Swapping residues in a nanobody against PilT: a patch that is both greasy and charged

The chemical problem at this site is that one small patch asks for opposite things. Part of it is oily, with aromatic and aliphatic side chains that favor a snug nonpolar partner. Right beside that lie acidic, basic and polar residues that favor a charge or a hydrogen bond. A binder has to serve both without putting the wrong group in the wrong place.

The target is the twitching motility protein PilT from Chloroflexota, possibly one domain of it, and the binder is a nanobody. Everything here is computed, not measured: the structures are predictions, and the binding labels rest on interface scores taken from them. Residues are counted sequentially along each chain, so antibody numbering schemes don't apply.

Target sequence: MANYIVDASIVIEYLITGPYTPNVQAFFNQITNADRLTVPEFCLLECTNVIWKQVRFSGMSRGDAEELLWVLRTLKLRRAPMKRLLDRALDIALNNTLAVYDSGYVALALHYGYPLISIDQPQIRAATAEGVTLIPVSHFK
Starting nanobody: EVQLVESGGGLVQTGDSLRLSCAASGSSIAGLDLAWFRQAPGKQRELVARVDDDDSTGYADFAKVRFTISRDTAKQTVYLQMSSLRPEDTAVYYCAVGVLFGVYWGQGTQVTVSS

The predicted pose of the binder on its target:
Amino acid sequence: MANYIVDASIVIEYLITGPYTPNVQAFFNQITNADRLTVPEFCLLECTNVIWKQVRFSGMSRGDAEELLWVLRTLKLRRAPMKRLLDRALDIALNNTLAVYDSGYVALALHYGYPLISIDQPQIRAATAEGVTLIPVSHFK
Amino acid sequence: EVQLVESGGGLVQTGDSLRLSCAASGSSIAGLDLAWFRQAPGKQRELVARVDDDDSTGYADFAKVRFTISRDTAKQTVYLQMSSLRPEDTAVYYCAVGVLFGVYWGQGTQVTVSS
């Protein structure tokens, strides 16, 4: 049974092909029903905004965006409430010069004591400074 | 691994009804996200209908009145009931299922609606 906090950058890399897509696919392929992937409650909306930007700025069709949204909805991600973590998320953001929603993932990792998987370099640096265990996505092949 | 096999397609006339079936094997479809997509020649694949893990449904605008998605867990089958078919409904129809972090697709079934 493995427990991970998963940053939106990992979910986006799965949905929209990028340099780490093979590694992210390998990671997801290793996940079983006994494993738990946890995200902040706002993660799905964050990812939906990225899909919207693909249509708005990168020429993606509405049909392709609707398919990606359906895929996003199918991912077995546990959504964690963030109300009780707002103080810690703000402290991490101020201490590390990081956006609050990126700091929310770090705060969640600290709260549960789970490792964080991310490809967002500023977030990875903040997580390291806060003592969060990080697993490089390149470990999954 | 989930395997999906669509059936029920064929040649029909404008105004006809048709029920597509998607038989699933390999794992239970109870509590899974399922969908029908279609792809007409020269066009991009588009969502037709979905049924979510909580049994709520969603439809593309062209399907809202004329099509119904349903799941029968006992038969391990997803249905797309299509009525008032039109020539623009001519497409290959695909069933899809999300399992954990995999999306599995059927091979598709052809629906052709003649004038």
């Amino acid at each position: 049974m493995a427990n991970y906090i998963v940053d939106a950058s990992i979910v986006i890399e799965y949905l929209i092909t990028g340099p780490y897509t093979p590694n992210v696919q390998a990671f997801f392929n290793q996940i079983t029903n006994a494993d738990r992937l946890t995200v902040p409650e706002f993660c799905l909306l964050e990812c939906t905004n990225v899909i919207w930007k693909q249509v708005r700025f990168s020429g993606m069709s509405r049909g392709d965006a609707e398919e990606l949204l359906w895929v996003l909805r199918t991912l077995k991600l546990r959504r964690a409430p963030m109300k009780r973590l707002l103080d810690r998320a703000l402290d991490i953001a101020l201490n590390n010069t990081l956006a609050v929603y990126d700091s929310g993932y770090v705060a969640l990792a600290l709260h549960y004591g789970y490792p964080l998987i991310s490809i967002d370099q500023p977030q990875i640096r903040a997580a390291t400074a806060e003592g969060v265990t990080l697993i490089p996505v390149s470990h999954f092949k | 691994e989930v395997q999906l096999v669509e059936s029920g397609g064929g040649l029909v006339q404008t105004g006809d009804s048709l029920r597509l079936s998607c038989a699933a094997s390999g794992s239970s479809i109870a509590g899974l996200d399922l969908a029908w997509f279609r792809q007409a020649p020269g066009k991009q694949r588009e969502l037709v209908a979905r049924v979510d893990d909580d049994d709520s449904t969603g439809y593309a605008d062209f399907a809202k009145v004329r099509f119904t998605i349903s799941r029968d867990t006992a038969k391990q089958t997803v249905y797309l009931q299509m009525s008032s078919l039109r020539p623009e409904d001519t497409a290959v129809y695909y069933c899809a299922v999300g399992v954990l972090f995999g999306v599995y697709w059927g091979q598709g079934t052809q629906v052709t609606v003649s004038s």

In the starting model, the binder's CDR3 did most of the greasy work. F101 sat among the target's F28, I31, L37, L75, K76 and L77, and its backbone hydrogen-bonded to Y14. L100 lay against T32 and N33, while A96 and V103 met W70. CDR1 added A35 on W70 and D33 on T74. The charges were paired by D52 (CDR2) with the target's R73, and by R45 (framework) with E67. Each round below tested a swap against the working design, meaning the best so far.

Round 1 made D52→F/V97→D, in CDR2 and CDR3. The pair was far inferior by the score, so the starting design remained the working design. D52 had formed a salt bridge with the target's R73, and V97 had only grazed W70. The variant's interface wasn't modelled confidently, so its new contacts are unknown. Phenylalanine can't replace the lost negative charge, a likely part of the problem, though the two swaps weren't separated.

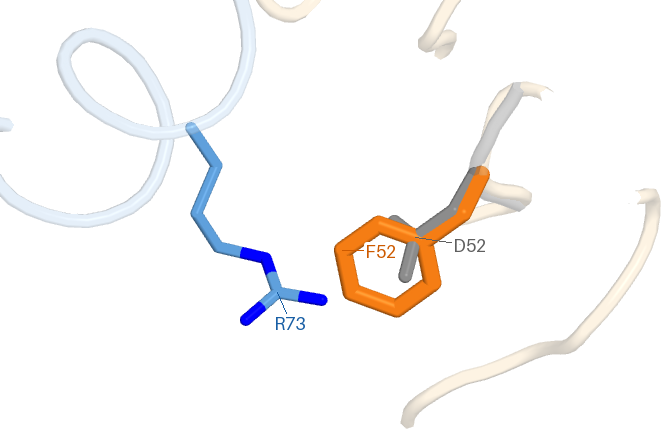
D52→F near the target's R73, with the variant laid onto the earlier design's pose (old side chain gray, new one orange, target residues blue). These views use one predicted model apiece and draw its polar contacts as dashes; a bond that most other predictions lack is treated as absent in the text.

Round 2 made D52→K/L100→F. This was also far inferior by the score, and the working design didn't change. Lysine put a positive charge where the binder's aspartate had paired with the target's positive R73, so repulsion is a reasonable inference. L100, in CDR3, had rested on T32 and N33; what F100 did there can't be read from an uncertain model, nor can its share of the result.

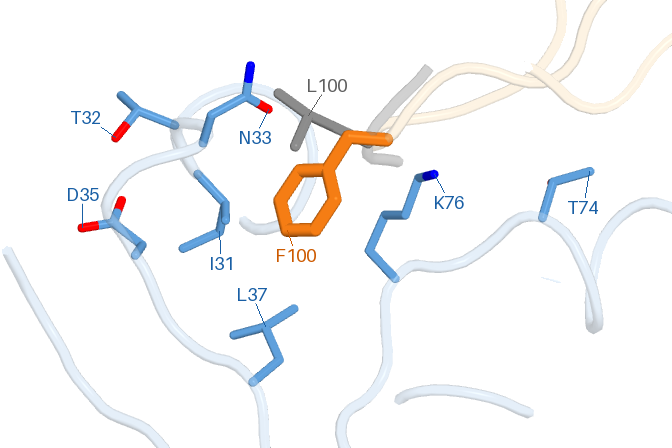
L100→F in CDR3, with the target's I31, T32, N33, D35, L37, T74 and K76.

Round 3 made L34→F/L100→I, in CDR1 and CDR3. It came out inferior by the score, and the start was kept again. L34 made only marginal contact with the target's W70, while L100 lay against T32 and N33. Neither new side chain was placed with confidence. Both swaps stay nonpolar, so a change of shape or size may matter more here than greasiness, but the pair can't be split.

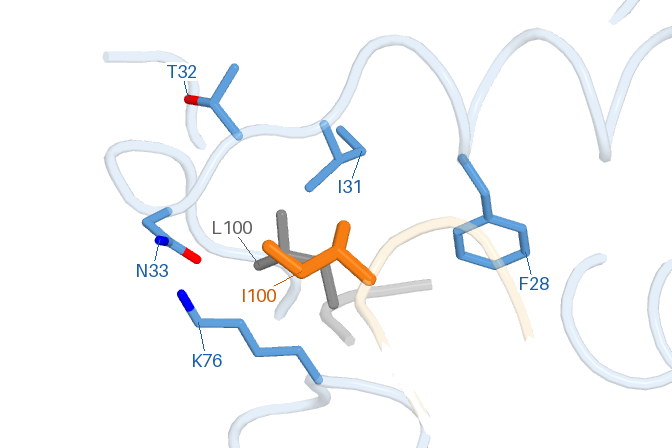
L100→I in CDR3, with the target's F28, I31, T32, N33 and K76.

Round 4 made a single swap, G98→L in CDR3. By the score it was far inferior, leaving the working design alone. G98 has no side chain and came only lightly near the target's W70 and T74. The model gave no dependable placement for leucine. My inference is that its added bulk had too little room.

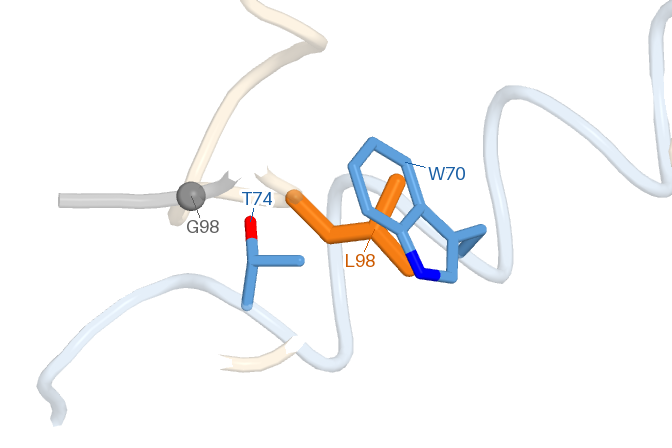
G98→L near the target's W70 and T74, with the variant laid onto the earlier design's pose.

Round 5 made A96→K, also in CDR3. The result was far inferior by the score, and the swap was dropped. A96 is a small nonpolar residue that sat against the target's W70. Lysine is long and charged, which probably suits that spot poorly, although the uncertain model doesn't show where it went.

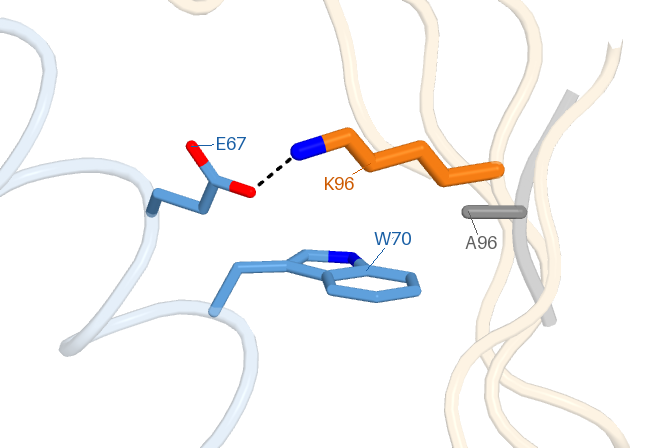
A96→K in CDR3, with the target's E67 and W70.

Round 6 made F101→M in CDR3. It was superior by the score, so M101 entered the working design. Methionine kept the whole greasy neighborhood of F28, I31, L37, L75, K76 and L77, and its backbone kept the hydrogen bond to Y14. With the same contacts before and after, the contact list doesn't explain the gain. It does show that this pocket doesn't need an aromatic ring.

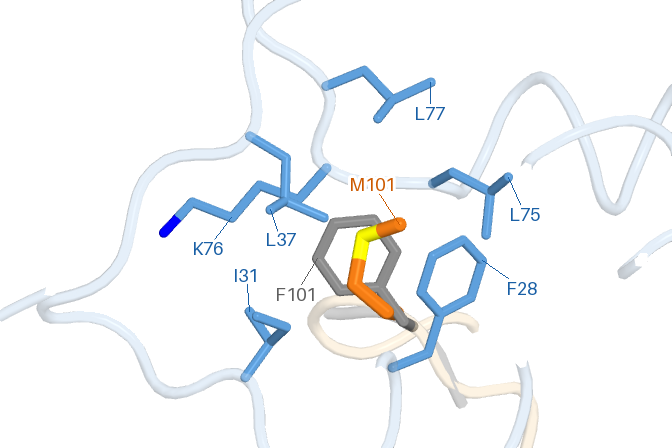
F101→M among the target's F28, I31, L37, L75, K76 and L77.

Round 7 made V99→K in CDR3, on the design carrying M101. By the score it was far inferior, and valine stayed. V99 had no lasting contact with the target, so no lost interaction accounts for the drop. The variant's pose was uncertain as well, and the cause remains open.

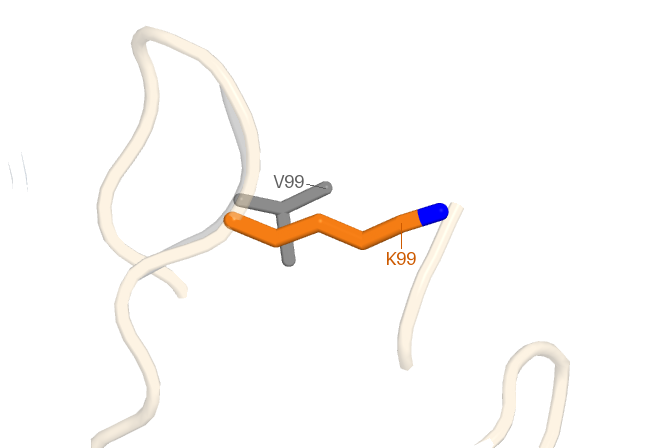
V99→K in CDR3, where no target residue is close enough to be drawn.

Round 8 made L34→A/V99→K, in CDR1 and CDR3. The pair was superior by the score, and both swaps were carried forward. A34 still made only slight contact with the target's W70, and K99 still had no steady partner. V99→K had just failed alone on this same background, so the lysine was tolerated only once L34 had become alanine. L34→A was never tried alone, so its separate effect is unknown, and the contacts don't say why the two work together.

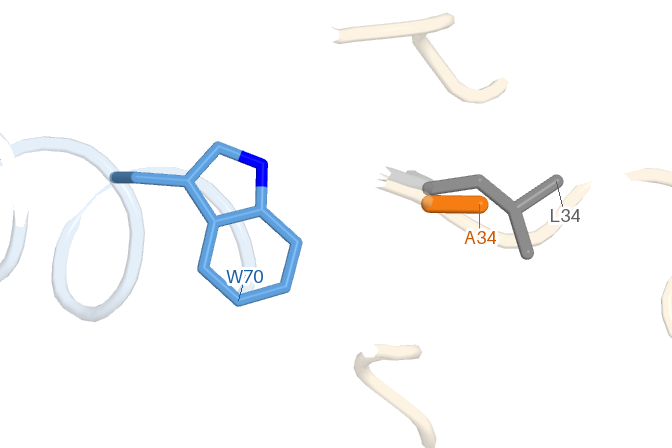
L34→A in CDR1, with the target's W70.

Round 9 made A34→I, putting a larger nonpolar residue back at that CDR1 position. It was inferior by the score, so A34 stayed. Isoleucine touched the target's W70 as lightly as alanine had, which means the extra carbon bought no visible contact. Its bulk may have been a burden in the presence of K99.

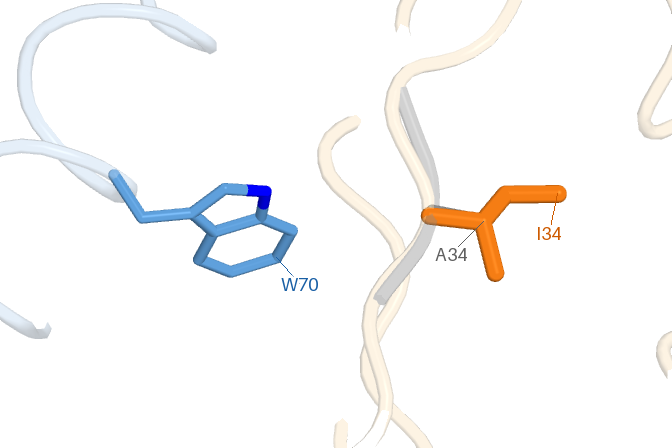
A34→I in CDR1, with the target's W70.

Round 10 made V103→F in CDR3. The score put it far inferior, and the swap was not kept. F103 still covered the target's W70 and V71, as V103 had. The losses were next door: L100 gave up N33 while picking up I31, and M101 gave up L77. A plausible reading is that the larger ring disturbed its neighbors.

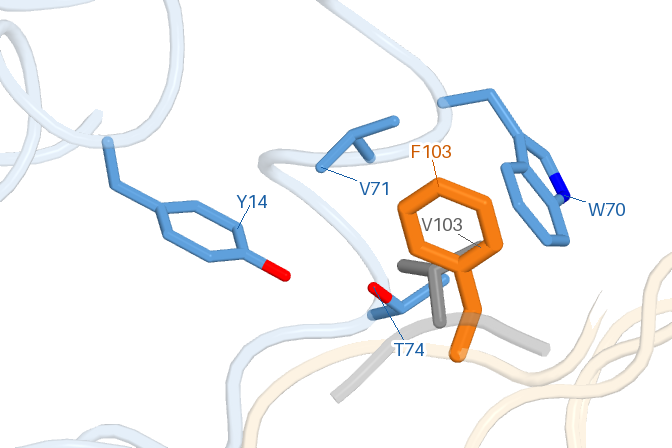
V103→F in CDR3, with the target's Y14, W70, V71 and T74.

Round 11 made G102→R in CDR3. This one was superior by the score, and R102 joined the working design. G102 had come only slightly near the target's Y14. Arginine instead lay along N29 and hydrogen-bonded to it. A long polar side chain meeting a polar asparagine is a sensible source for the predicted gain.

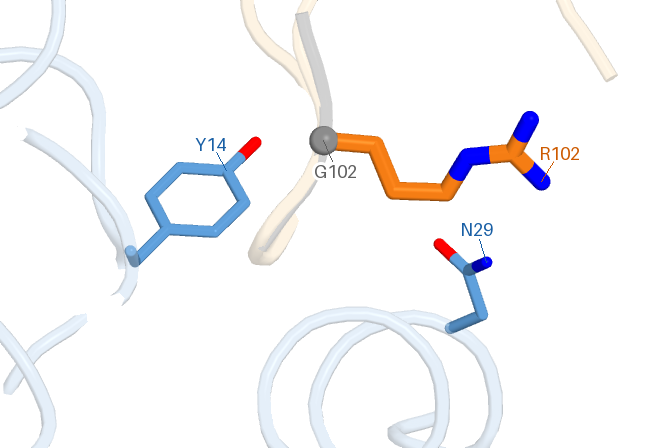
G102→R in CDR3, with the target's Y14 and N29.

Round 12 made R102→Y at the same position. It was far inferior by the score, and arginine was retained. Tyrosine lost both the hydrogen bond and the contact with the target's N29, leaving a faint touch on Y14. Since tyrosine is polar too, having a hydroxyl was evidently not enough; the contact with N29 seems to be what counted.

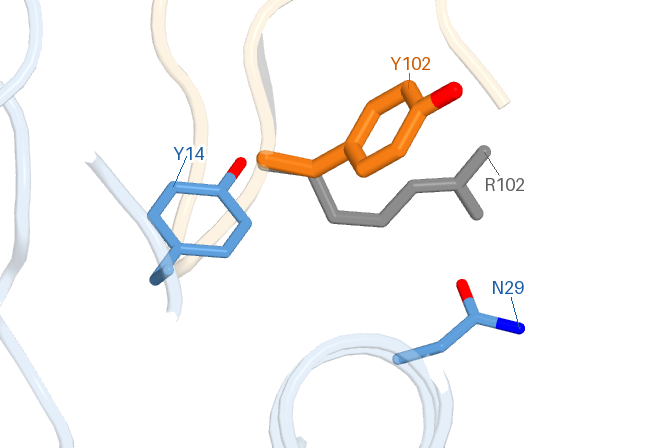
R102→Y in CDR3, with the target's Y14 and N29.

Round 13 made G98→Y in CDR3. By the score it was far inferior, so the glycine survived. G98 still sat just within reach of the target's W70 and T74, and tyrosine's position wasn't predicted reliably. As with leucine in round 4, a large side chain in a tight place is the simplest inference.

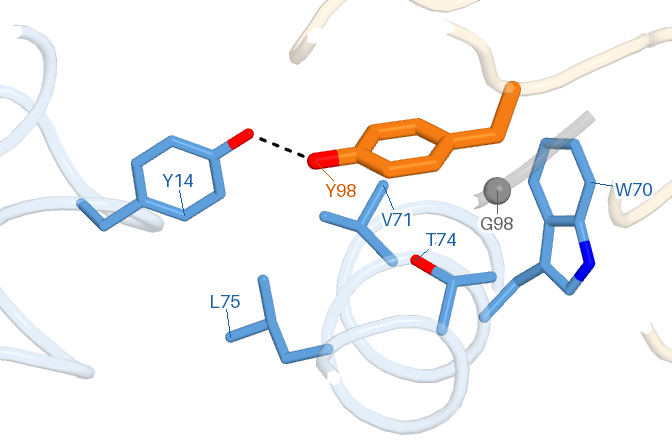
G98→Y in CDR3, with the target's Y14, W70, V71, T74 and L75.

Round 14 made L100→G in CDR3. The swap was inferior by the score, and L100 stayed. In the working design, L100 lay against the target's T32 and N33 while its backbone hydrogen-bonded to the backbone of K76. Glycine preserved that backbone bond but lost the contacts with T32 and N33. The leucine side chain therefore appears to earn its place.

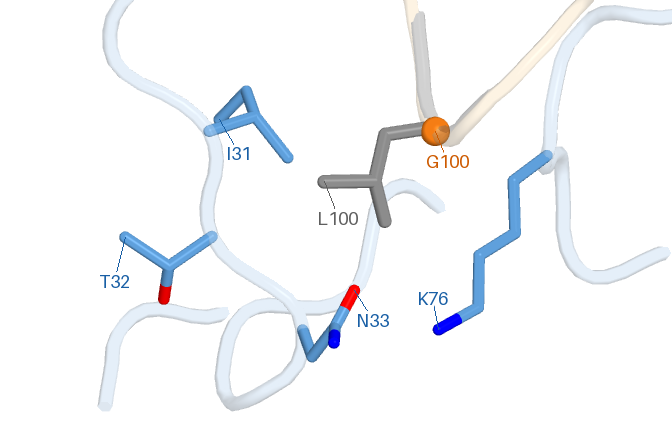
L100→G in CDR3, with the target's I31, T32, N33 and K76.

Round 15 made M101→V in CDR3. It proved far inferior by the score, and methionine was kept. Valine still reached the target's F28, I31, L37 and L75 but lost K76 and L77. It is nonpolar like methionine but shorter, so lost reach is the likely reason.

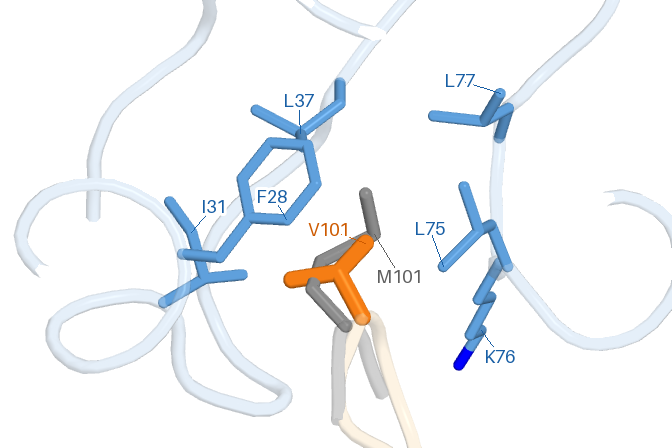
M101→V among the target's F28, I31, L37, L75, K76 and L77.

Round 16 made D33→Y/A35→V, both in CDR1. Together they were far inferior by the score, and neither was kept. On paper the contacts looked fuller: Y33 met R73 as well as T74, V35 stayed on W70, and the binder's Q44 hydrogen-bonded to the target's S61. The contacts therefore don't explain the drop, and nothing here tells the two swaps apart.

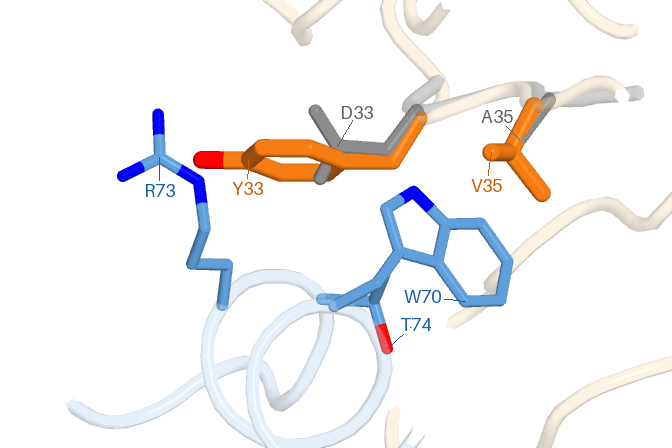
D33→Y and A35→V in CDR1, with the target's W70, R73 and T74.

Round 17 made V103→W in CDR3. That was far inferior by the score, and V103 remained. Valine sat on the target's W70 and V71; tryptophan's placement wasn't trustworthy. It is bigger still than the phenylalanine of round 10, so excess size is again the natural suspicion.

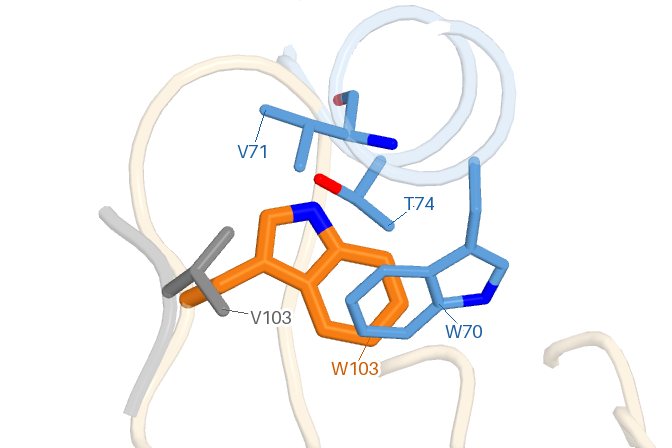
V103→W near the target's W70, V71 and T74, with the variant laid onto the earlier design's pose.

Round 18 made G98→P/R102→F, both in CDR3. The pair was far inferior by the score, and the working design stood. P98 did gain fuller contact with the target's W70 and T74, but F102 lost the hydrogen bond and contact with N29, keeping only a slight touch on Y14. The loss at N29 matches what tyrosine did there, though proline's share is unknown.

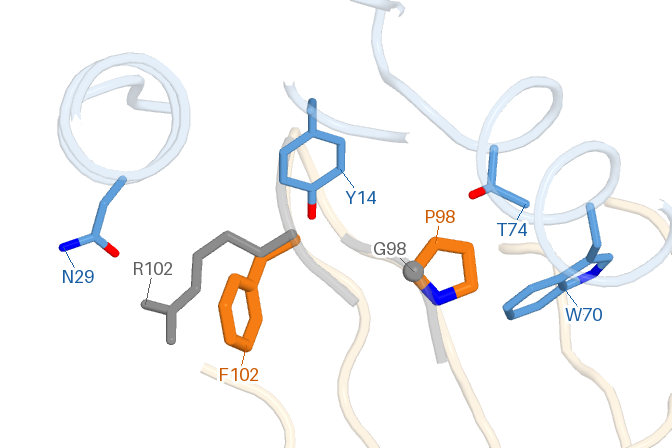
G98→P and R102→F in CDR3, with the target's Y14, N29, W70 and T74.

The overall best is thus the design from round 11, which carries L34→A, V99→K, F101→M and G102→R. It was far superior by the score to the start, and its interface was predicted with confidence.

Final nanobody: EVQLVESGGGLVQTGDSLRLSCAASGSSIAGLDAAWFRQAPGKQRELVARVDDDDSTGYADFAKVRFTISRDTAKQTVYLQMSSLRPEDTAVYYCAVGKLMRVYWGQGTQVTVSS

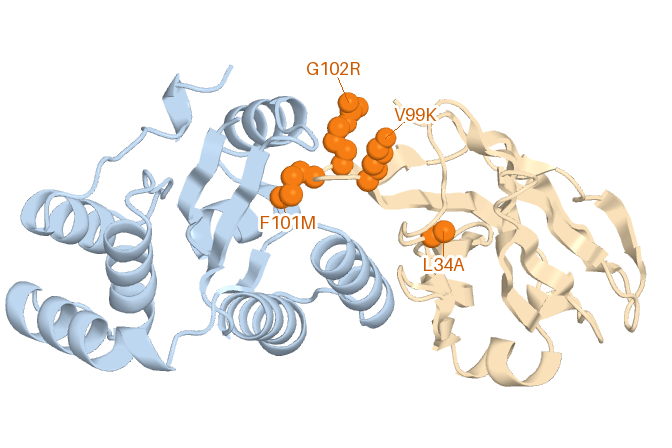
The whole final complex, with the target pale blue, the binder pale orange, and the side chains that differ from the start shown as orange spheres.

What does this target want from a binder? The predictions favor a long, flexible, nonpolar side chain at 101 to fill the pocket around F28, I31, L37, L75, K76 and L77; methionine did better than phenylalanine, and valine fell short. Next to it, 102 wants an arginine that can reach N29, and the aromatics tried there lost that contact. Position 100 wants its leucine side chain against T32 and N33: glycine was inferior alone, while phenylalanine and isoleucine were tested only alongside other swaps.

Around W70, small is safer. Keep valine at 103, since both larger aromatics failed, and alanine at 96, where lysine failed. Keep glycine at 98, where leucine and tyrosine failed alone and proline failed in a pair. Alanine at 34 is favored over isoleucine with K99 present, and K99 itself should be used only with A34. Leave D33 and A35 as they are, remembering that they were changed only together.

For charge, D52 opposite R73 is the sensible choice, though both of its replacements came with a second swap. R45 pairs with E67 in the model and was never tested. Above all, avoid adding bulk beside W70 just to gain contact: several swaps here kept or increased their contacts and were still predicted to be far inferior.